# Shaping a nanobody against an EthD domain protein

A proline in a surface helix is the landmark of this site on an EthD domain-containing protein from Actinomycetes. All structures and binding effects described here come from computer prediction, not from experiments at the bench.

Target sequence: MTNAIMVVKTNPVGGREDEFNAWYSGQHVPEILRVPGFVGARRYVALDQPVDDGGDAGFRYVAIYEIEGPVPDALAALGAAGIEPSPAMDERTSVAVYTTFPPKP

Starting nanobody: QVQLVESGGGLVQAGGSLRLSCAASGRTSSIFQMGWFRQAPGKERDIVAAIFISSDGTYYADSVKGRFTISRDNAKNTVYLQMNSLKPEDTAVYYCNAAYGSRGRFFLRSSWGQGTQVTVSS

Backbone model:
């Protein structure tokens, strides 16, 4: 049973969107799903051009990863996995982790 | 990019208490989560407790719930583990861990401390 999600917002480097998407879907998502605790993933793309106001509105792509088991274990394992970004991914990213609502005791 | 220094381990009789400290330095503004893991001889390193920096939300392994408390000092990038009602089964090397962002704002890394021995005698 999924007890948390990791929400990752990203952009491609300008002119490298096809390379970015091929890498993200073909390599990056599978790499993360091999990390203990990460059990599912889905990618989303913005319906409209994001307005970059310095907040979350400036991201074109979202990946949502499902986490089962202790979130701290999953994050520590992710940090140990040595997964590297593609040069086709812009360096500015956003990440947040959410648990079920209401929170479990 | 993030360095961790643990302290506070030692020898204590069953039923006793210890308080572990972990001070983080370096690029601490990108830390997502800090926590404590432990490794007993011949066993894998297991999560004990963790705290999420932005929310102060906490996690505890079932084996320590009600006995251990994780907390932090916001001003000093220091995390504490208060260990009460210690049992011989708690004997292990305790490691501090930080999960933090790298390059940009996200590419998750981990740092580990050197470990501090906790020995609980019966």
């Amino acid at each position: 049973m999924t007890n948390a999600i990791m929400v990752v917002k990203t952009n491609p480097v300008g002119g490298r969107e096809d390379e970015f998407n091929a890498w993200y879907s073909g390599q990056h998502v599978p790499e993360i799903l091999r990390v203990p605790g990460f059990v599912g993933a889905r990618r989303y793309v913005a319906l409209d051009q994001p307005v970059d106001d310095g907040g979350d509105a400036g991201f074109r792509y979202v990946a949502i990863y499902e986490i089962e088991g202790p979130v701290p274990d999953a994050l520590a394992a992710l940090g140990a996995a040595g997964i590297e970004p593609s040069p086709a991914m812009d360096e500015r990213t956003s990440v947040a982790v959410y648990t079920t609502f209401p929170p479990k005791p | 990019q993030v360095q961790l220094v643990e302290s506070g381990g030692g020898l204590v009789q069953a039923g006793g208490s210890l308080r572990l400290s972990c001070a983080a330095s370096g690029r601490t503004s990108s830390i997502f989560q800090m926590g404590w893991f432990r490794q007993a001889p011949g066993k894998e390193r297991d999560i004990v407790a963790a705290i999420f920096i932005s929310s102060d939300g906490t996690y505890y392994a079932d084996s320590v719930k009600g006995r251990f408390t994780i907390s932090r000092d916001n001003a000093k990038n220091t995390v504490y583990l208060q260990m009460n009602s210690l049992k011989p089964e708690d004997t292990a090397v305790y490691y501090c861990n930080a999960a933090y962002g790298s390059r940009g704002r996200f590419f998750l890394r981990s740092s580990w401390g050197q470990g501090t021995q906790v020995t609980v005698s019966s």

Residues are numbered sequentially along each chain, not by an antibody scheme. The landmark, target Pro72, is ringed by the nanobody's Gln33 (CDR1), Ile47 (framework), and Ala50 and Tyr59 (CDR2). CDR3 reaches further along the helix and onto nearby strand and loop residues. Each round mutates the parent sequence, meaning the best nanobody so far, and is judged against it.

## The helix face and neighbouring strand

Q: Round 1 changes leucine 108 to glycine and serine 110 to arginine, both in CDR3. What happens?

A: The modelled interface deteriorates sharply. In the parent sequence, Leu108 rests against target Leu75 and Leu78, while Ser110 hydrogen-bonds to the backbone of target Ala76. The variant cannot be placed reliably. Lost hydrophobic contact or crowding by arginine could be responsible, but the pair does not separate them.

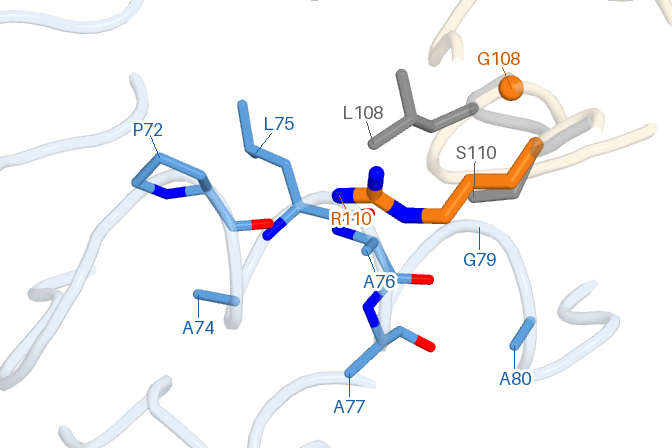
Leucine 108 to glycine and serine 110 to arginine, laid onto the earlier pose near target Leu75, Ala76 and Gly79, with old side chains gray, new ones orange and target residues blue. Only one of the repeated predictions is pictured each time, with dashes for its possible hydrogen bonds; only those that persist from model to model count as bonds in the text.

Q: What does phenylalanine 32 to leucine, in CDR1, do in round 2?

A: It is expected to help, and is carried forward. Phenylalanine touches target Val95, whereas leucine finds no lasting partner, and nanobody Arg103 loses its salt bridge to target Glu91. These losses do not explain the gain.

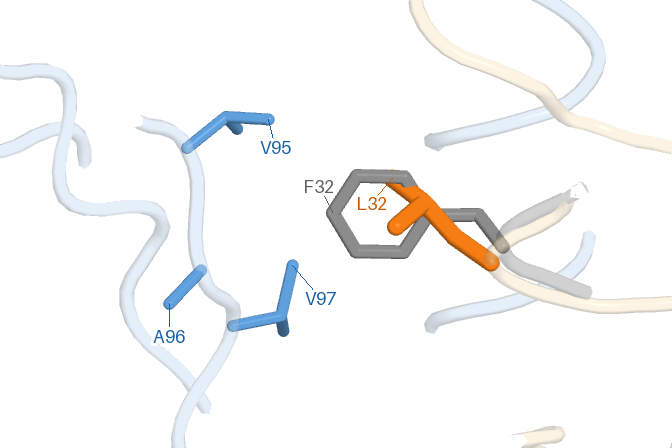
Phenylalanine 32 to leucine, near target Val95, Ala96 and Val97.

Q: Round 3 takes asparagine 97 to tyrosine at the base of CDR3. How does it fare?

A: It is inferior by the score. Asparagine only grazes target Ala76, while tyrosine lies against it and hydrogen-bonds to its backbone. Nanobody Lys65 also gains a hydrogen bond to target Pro105, but Gln33 leaves target Leu75. Added hydrogen bonds do not guarantee a better design.

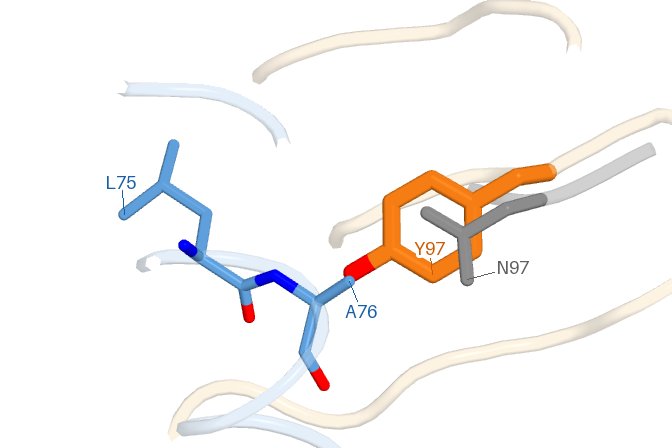
Asparagine 97 to tyrosine, beside target Leu75 and Ala76.

## The proline cradle and CDR3

Q: In round 4, what follows from tyrosine 59 to threonine in CDR2?

A: The modelled interaction gets far weaker, leaving no trustworthy placement. Tyrosine lies against target Pro70 and Pro72. Aromatic faces pair well with proline rings, and threonine is probably too small to substitute.

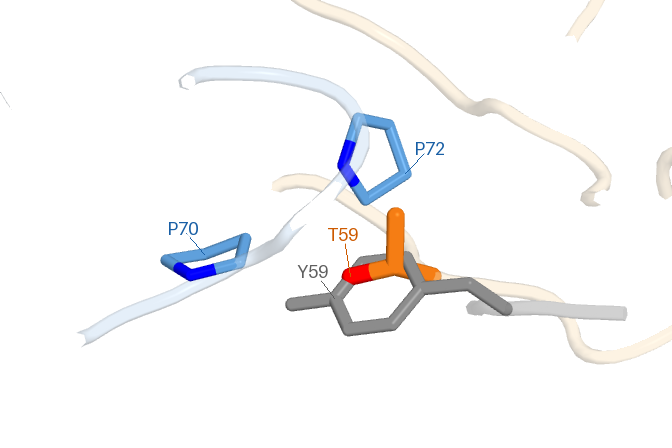
Tyrosine 59 to threonine, with target Pro70 and Pro72.

Q: Round 5 tries leucine 108 to arginine. What is the effect?

A: This is expected to hurt greatly, and the model finds no dependable complex. Leucine's partners, target Leu75 and Leu78, form an oily patch that probably accommodates a charged group poorly.

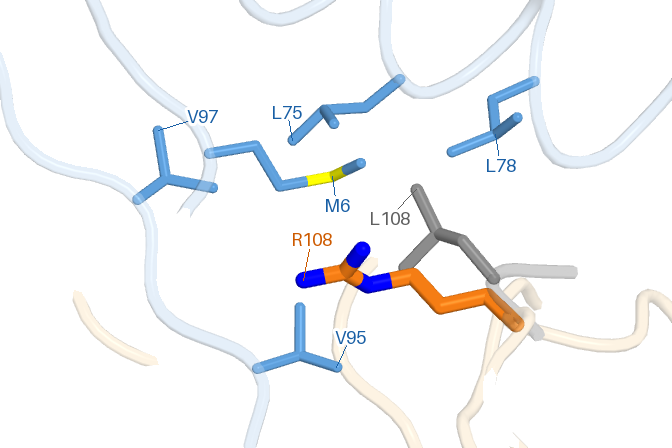
Leucine 108 to arginine, among target Met6, Leu75, Leu78 and Val95.

Q: Round 6 pairs phenylalanine 106 to glycine with serine 110 to glycine. How do these CDR3 mutations perform?

A: The modelled interface deteriorates. Phe106 has no stable contact in the current parent sequence, and its replacement just skims target Ile83, Glu84 and Pro85. Position 110 loses its backbone hydrogen bond and close fit to target Gly79, and framework contacts with target Pro70 and Asp73 disappear. The glycines may loosen the loop, though neither can be blamed individually.

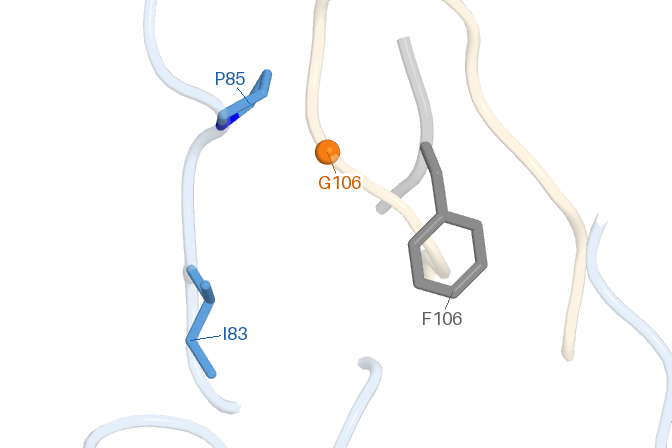
Phenylalanine 106 to glycine, with the old binder laid onto the new pose near target Ile83 and Pro85.

Q: What about tyrosine 59 to aspartate, in round 7?

A: The modelled interaction gets weaker. Aspartate loses target Pro70 and scarcely reaches Pro72, while the framework lets go of target Pro70 and Asp73. As with threonine, the missing aromatic ring is a likely cause.

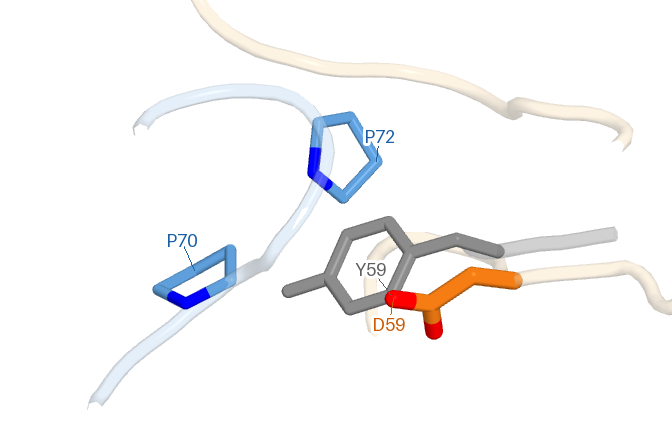
Tyrosine 59 to aspartate, with target Pro70 and Pro72.

Q: Round 8 changes phenylalanine 52 to serine in CDR2. What results?

A: The variant is far inferior by the score, and its position on the target is uncertain. Phenylalanine covers target Val71 and Pro72, a nonpolar surface that small, polar serine presumably leaves exposed.

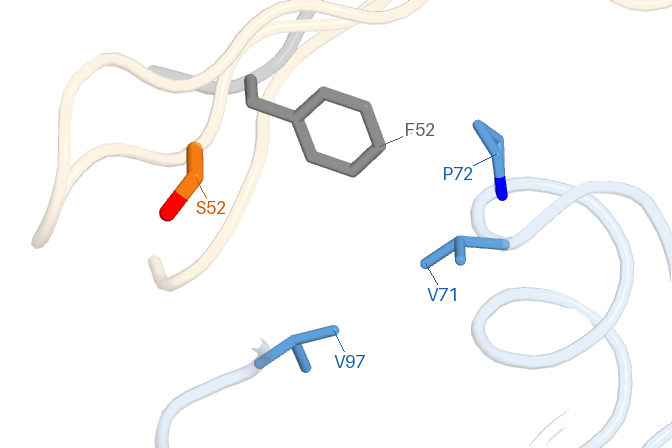
Phenylalanine 52 to serine, near target Val71, Pro72 and Val97.

Q: How does leucine 108 to valine do in round 9?

A: It is expected to hurt. Valine keeps target Leu78 but no longer reaches Leu75. Taken with the glycine and arginine variants, this suggests that both length and hydrophobicity matter here.

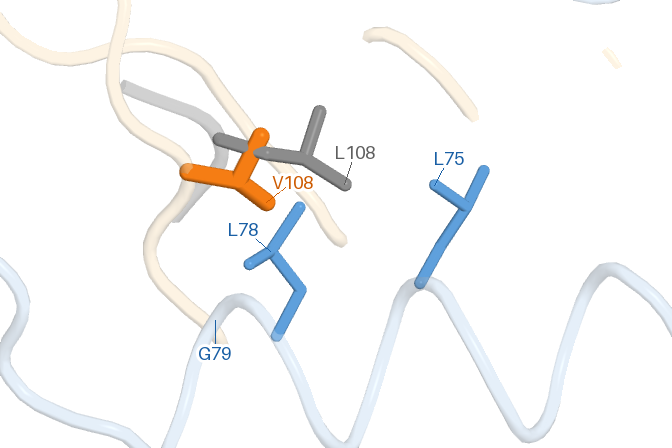
Leucine 108 to valine, beside target Leu75, Leu78 and Gly79.

Q: Round 10 takes alanine 99 to valine in CDR3. What changes?

A: The modelled interface improves, and Val99 joins the parent sequence. Alanine merely brushes target Leu75, whereas valine sits against both Leu75 and Ala76, plausibly filling a gap. Other contacts shift too: nanobody Phe107 gains target Met89, Ile47 loses target Pro72, and Leu108 leaves target Leu75 and Leu78.

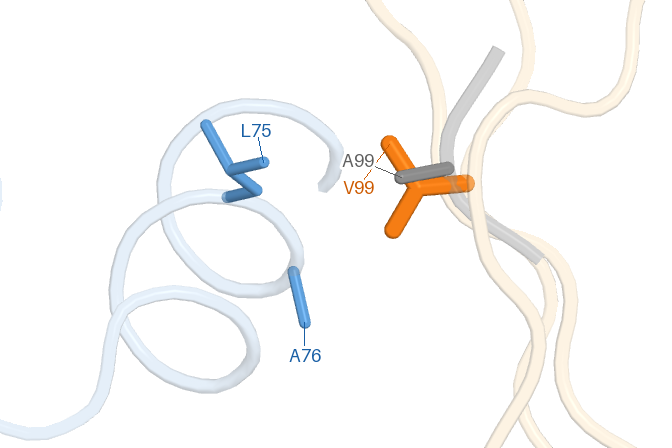
Alanine 99 to valine, beside target Leu75 and Ala76.

Q: And alanine 50 to valine, in CDR2, in round 11?

A: The modelled interaction weakens. Either side chain touches target Pro72. With valine, nanobody Ile47 trades target Pro70 for Pro72, and Phe52 loses target Val71. The extra bulk may displace neighbours in an already snug spot.

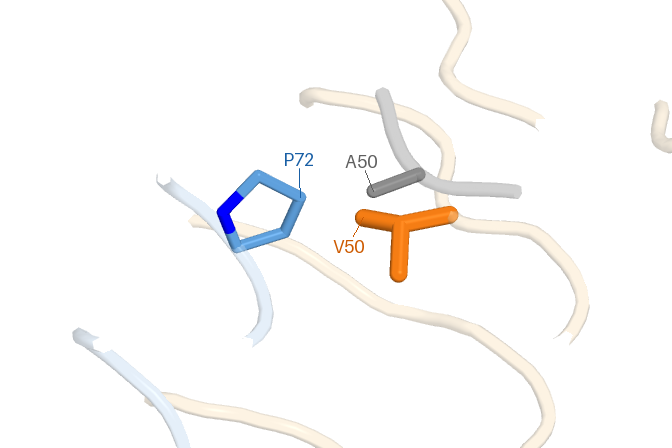
Alanine 50 to valine, next to target Pro72.

## The target's loop and the CDR2 rim

Q: Round 12 combines glycine 101 to leucine with phenylalanine 106 to glycine in CDR3. What is the outcome?

A: The pair is superior by the score, and both are kept. Phe106, by now nestled against target Val8, His28, Met89, Thr93 and Val95, gives way to a glycine whose backbone hydrogen-bonds to Thr93. Position 101, previously unengaged, lightly meets target Thr93 and Val95. Nanobody Arg105 gains target Pro87, and Phe107 exchanges target Glu84 for Leu78. CDR3 may settle differently, but neither mutation earns sole credit.

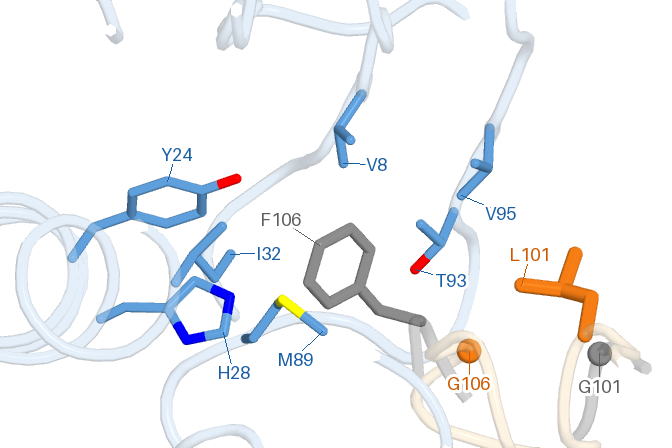
Glycine 101 to leucine and phenylalanine 106 to glycine, near target His28, Met89, Thr93 and Val95.

Q: What does isoleucine 53 to tryptophan, in CDR2, bring in round 13?

A: Predicted binding is about the same, so the parent sequence stays. Neither residue engages the target consistently, which probably makes size unimportant here.

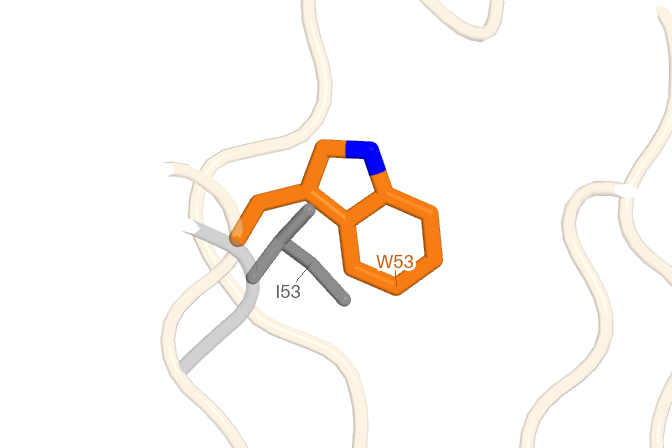
Isoleucine 53 to tryptophan, with no target residue near enough to draw.

Q: Round 14 tries phenylalanine 52 to tyrosine. How does it compare?

A: The modelled interaction holds roughly level, and phenylalanine is retained. Tyrosine loses target Val71 but still covers Pro72. Set beside the serine result, this suggests that the ring matters and the hydroxyl adds little.

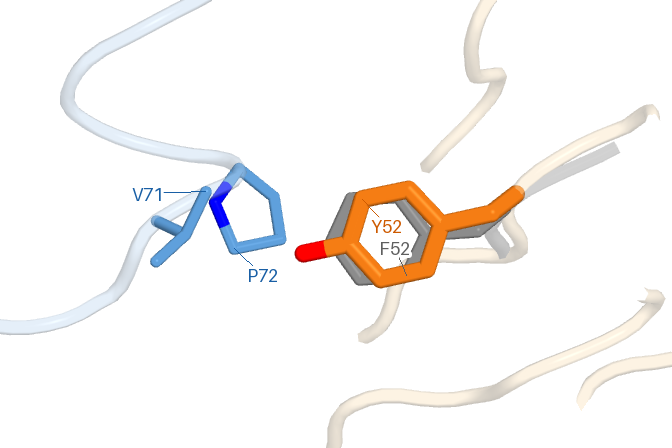
Phenylalanine 52 to tyrosine, beside target Val71 and Pro72.

Q: In round 15, what comes of phenylalanine 107 to leucine in CDR3?

A: The modelled interaction gets stronger, and Leu107 is adopted. Leucine keeps target His28, Ile83 and Pro85, gives up Ile32 and Leu78, and adds Glu84. A smaller hydrophobic side chain may fit more comfortably against this target loop.

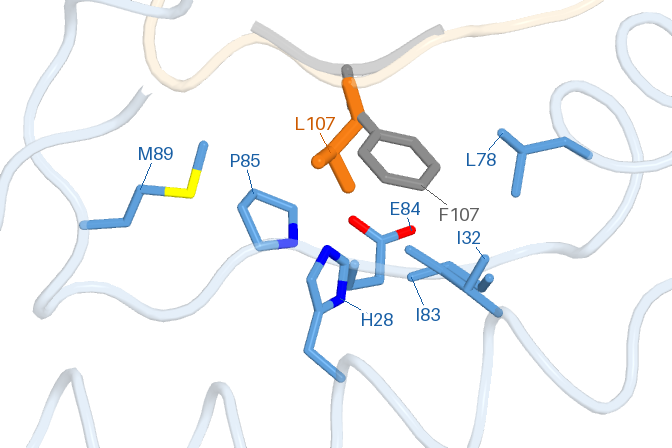
Phenylalanine 107 to leucine, among target His28, Ile83, Glu84 and Pro85.

Q: Round 16 changes glycine 106 to threonine. What happens?

A: The modelled interface deteriorates. Threonine still hydrogen-bonds to target Thr93 and also leans on it. Despite some new contacts nearby, nanobody Leu107 loses target His28 and Leu108 loses target Val95. In this version of the loop, a side chain at 106 may push those leucines out of place.

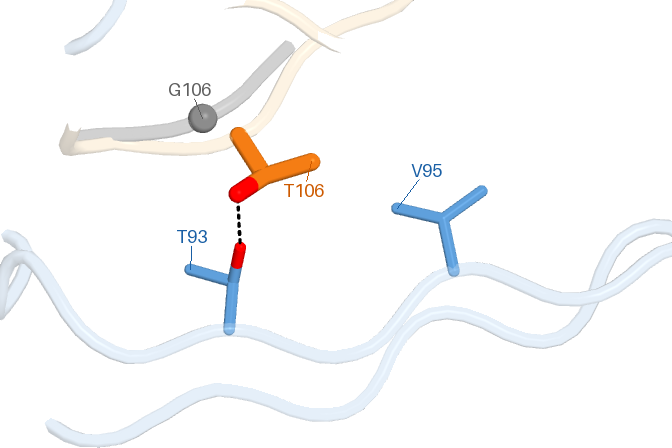
Glycine 106 to threonine, near target Thr93 and Val95.

Q: What does valine 99 to alanine do in round 17?

A: The reversal is expected to hurt. Alanine loses target Ala76 and hardly reaches Leu75, while nanobody Gln33 loses both its hydrogen bond to the backbone of target Pro72 and its contact with Leu75. This supports the idea that valine fills a gap.

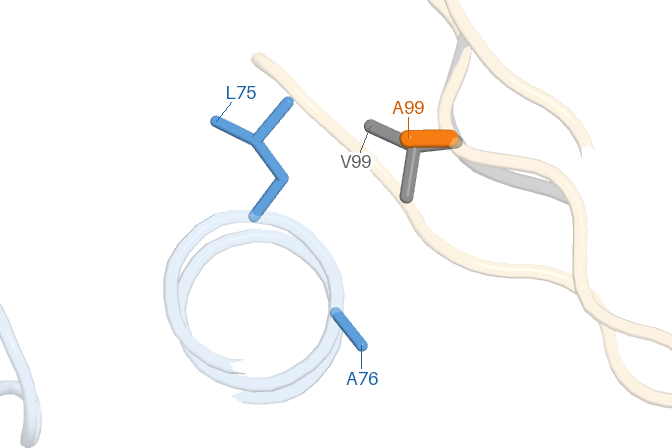
Valine 99 to alanine, beside target Leu75 and Ala76.

## The whole interface

The best design comes from round 15. It carries phenylalanine 32 to leucine, alanine 99 to valine, glycine 101 to leucine, phenylalanine 106 to glycine and phenylalanine 107 to leucine. It is far superior to the start by the score, with a confidently predicted interface.

Final nanobody: QVQLVESGGGLVQAGGSLRLSCAASGRTSSILQMGWFRQAPGKERDIVAAIFISSDGTYYADSVKGRFTISRDNAKNTVYLQMNSLKPEDTAVYYCNAVYLSRGRGLLRSSWGQGTQVTVSS

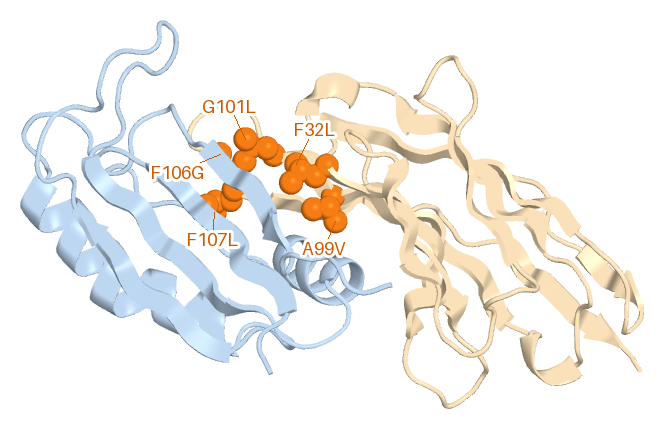
The final complex, with the target pale blue, the nanobody pale orange and side chains that differ from the start as orange spheres.

Around target Pro72, the predictions favor a nanobody with aromatic rings at 52 and 59 and a small alanine at 50. Along target Leu75, Ala76 and Leu78, they favor valine at 99 and leucine at 108. Toward the target's loop, they prefer leucine at 107 and, in the company of Leu101, glycine at 106. Hydrogen bonds from nanobody Gln33 and Ser110 to the helix backbone, and a salt bridge from Arg109 to target Glu84, complete the modelled interface.

The predictions disfavor swapping those rings for small polar residues, shortening or charging position 108, adding bulk at 50 or 97, and putting threonine at 106. Ser110 is safest left alone, although it is only ever changed alongside another mutation.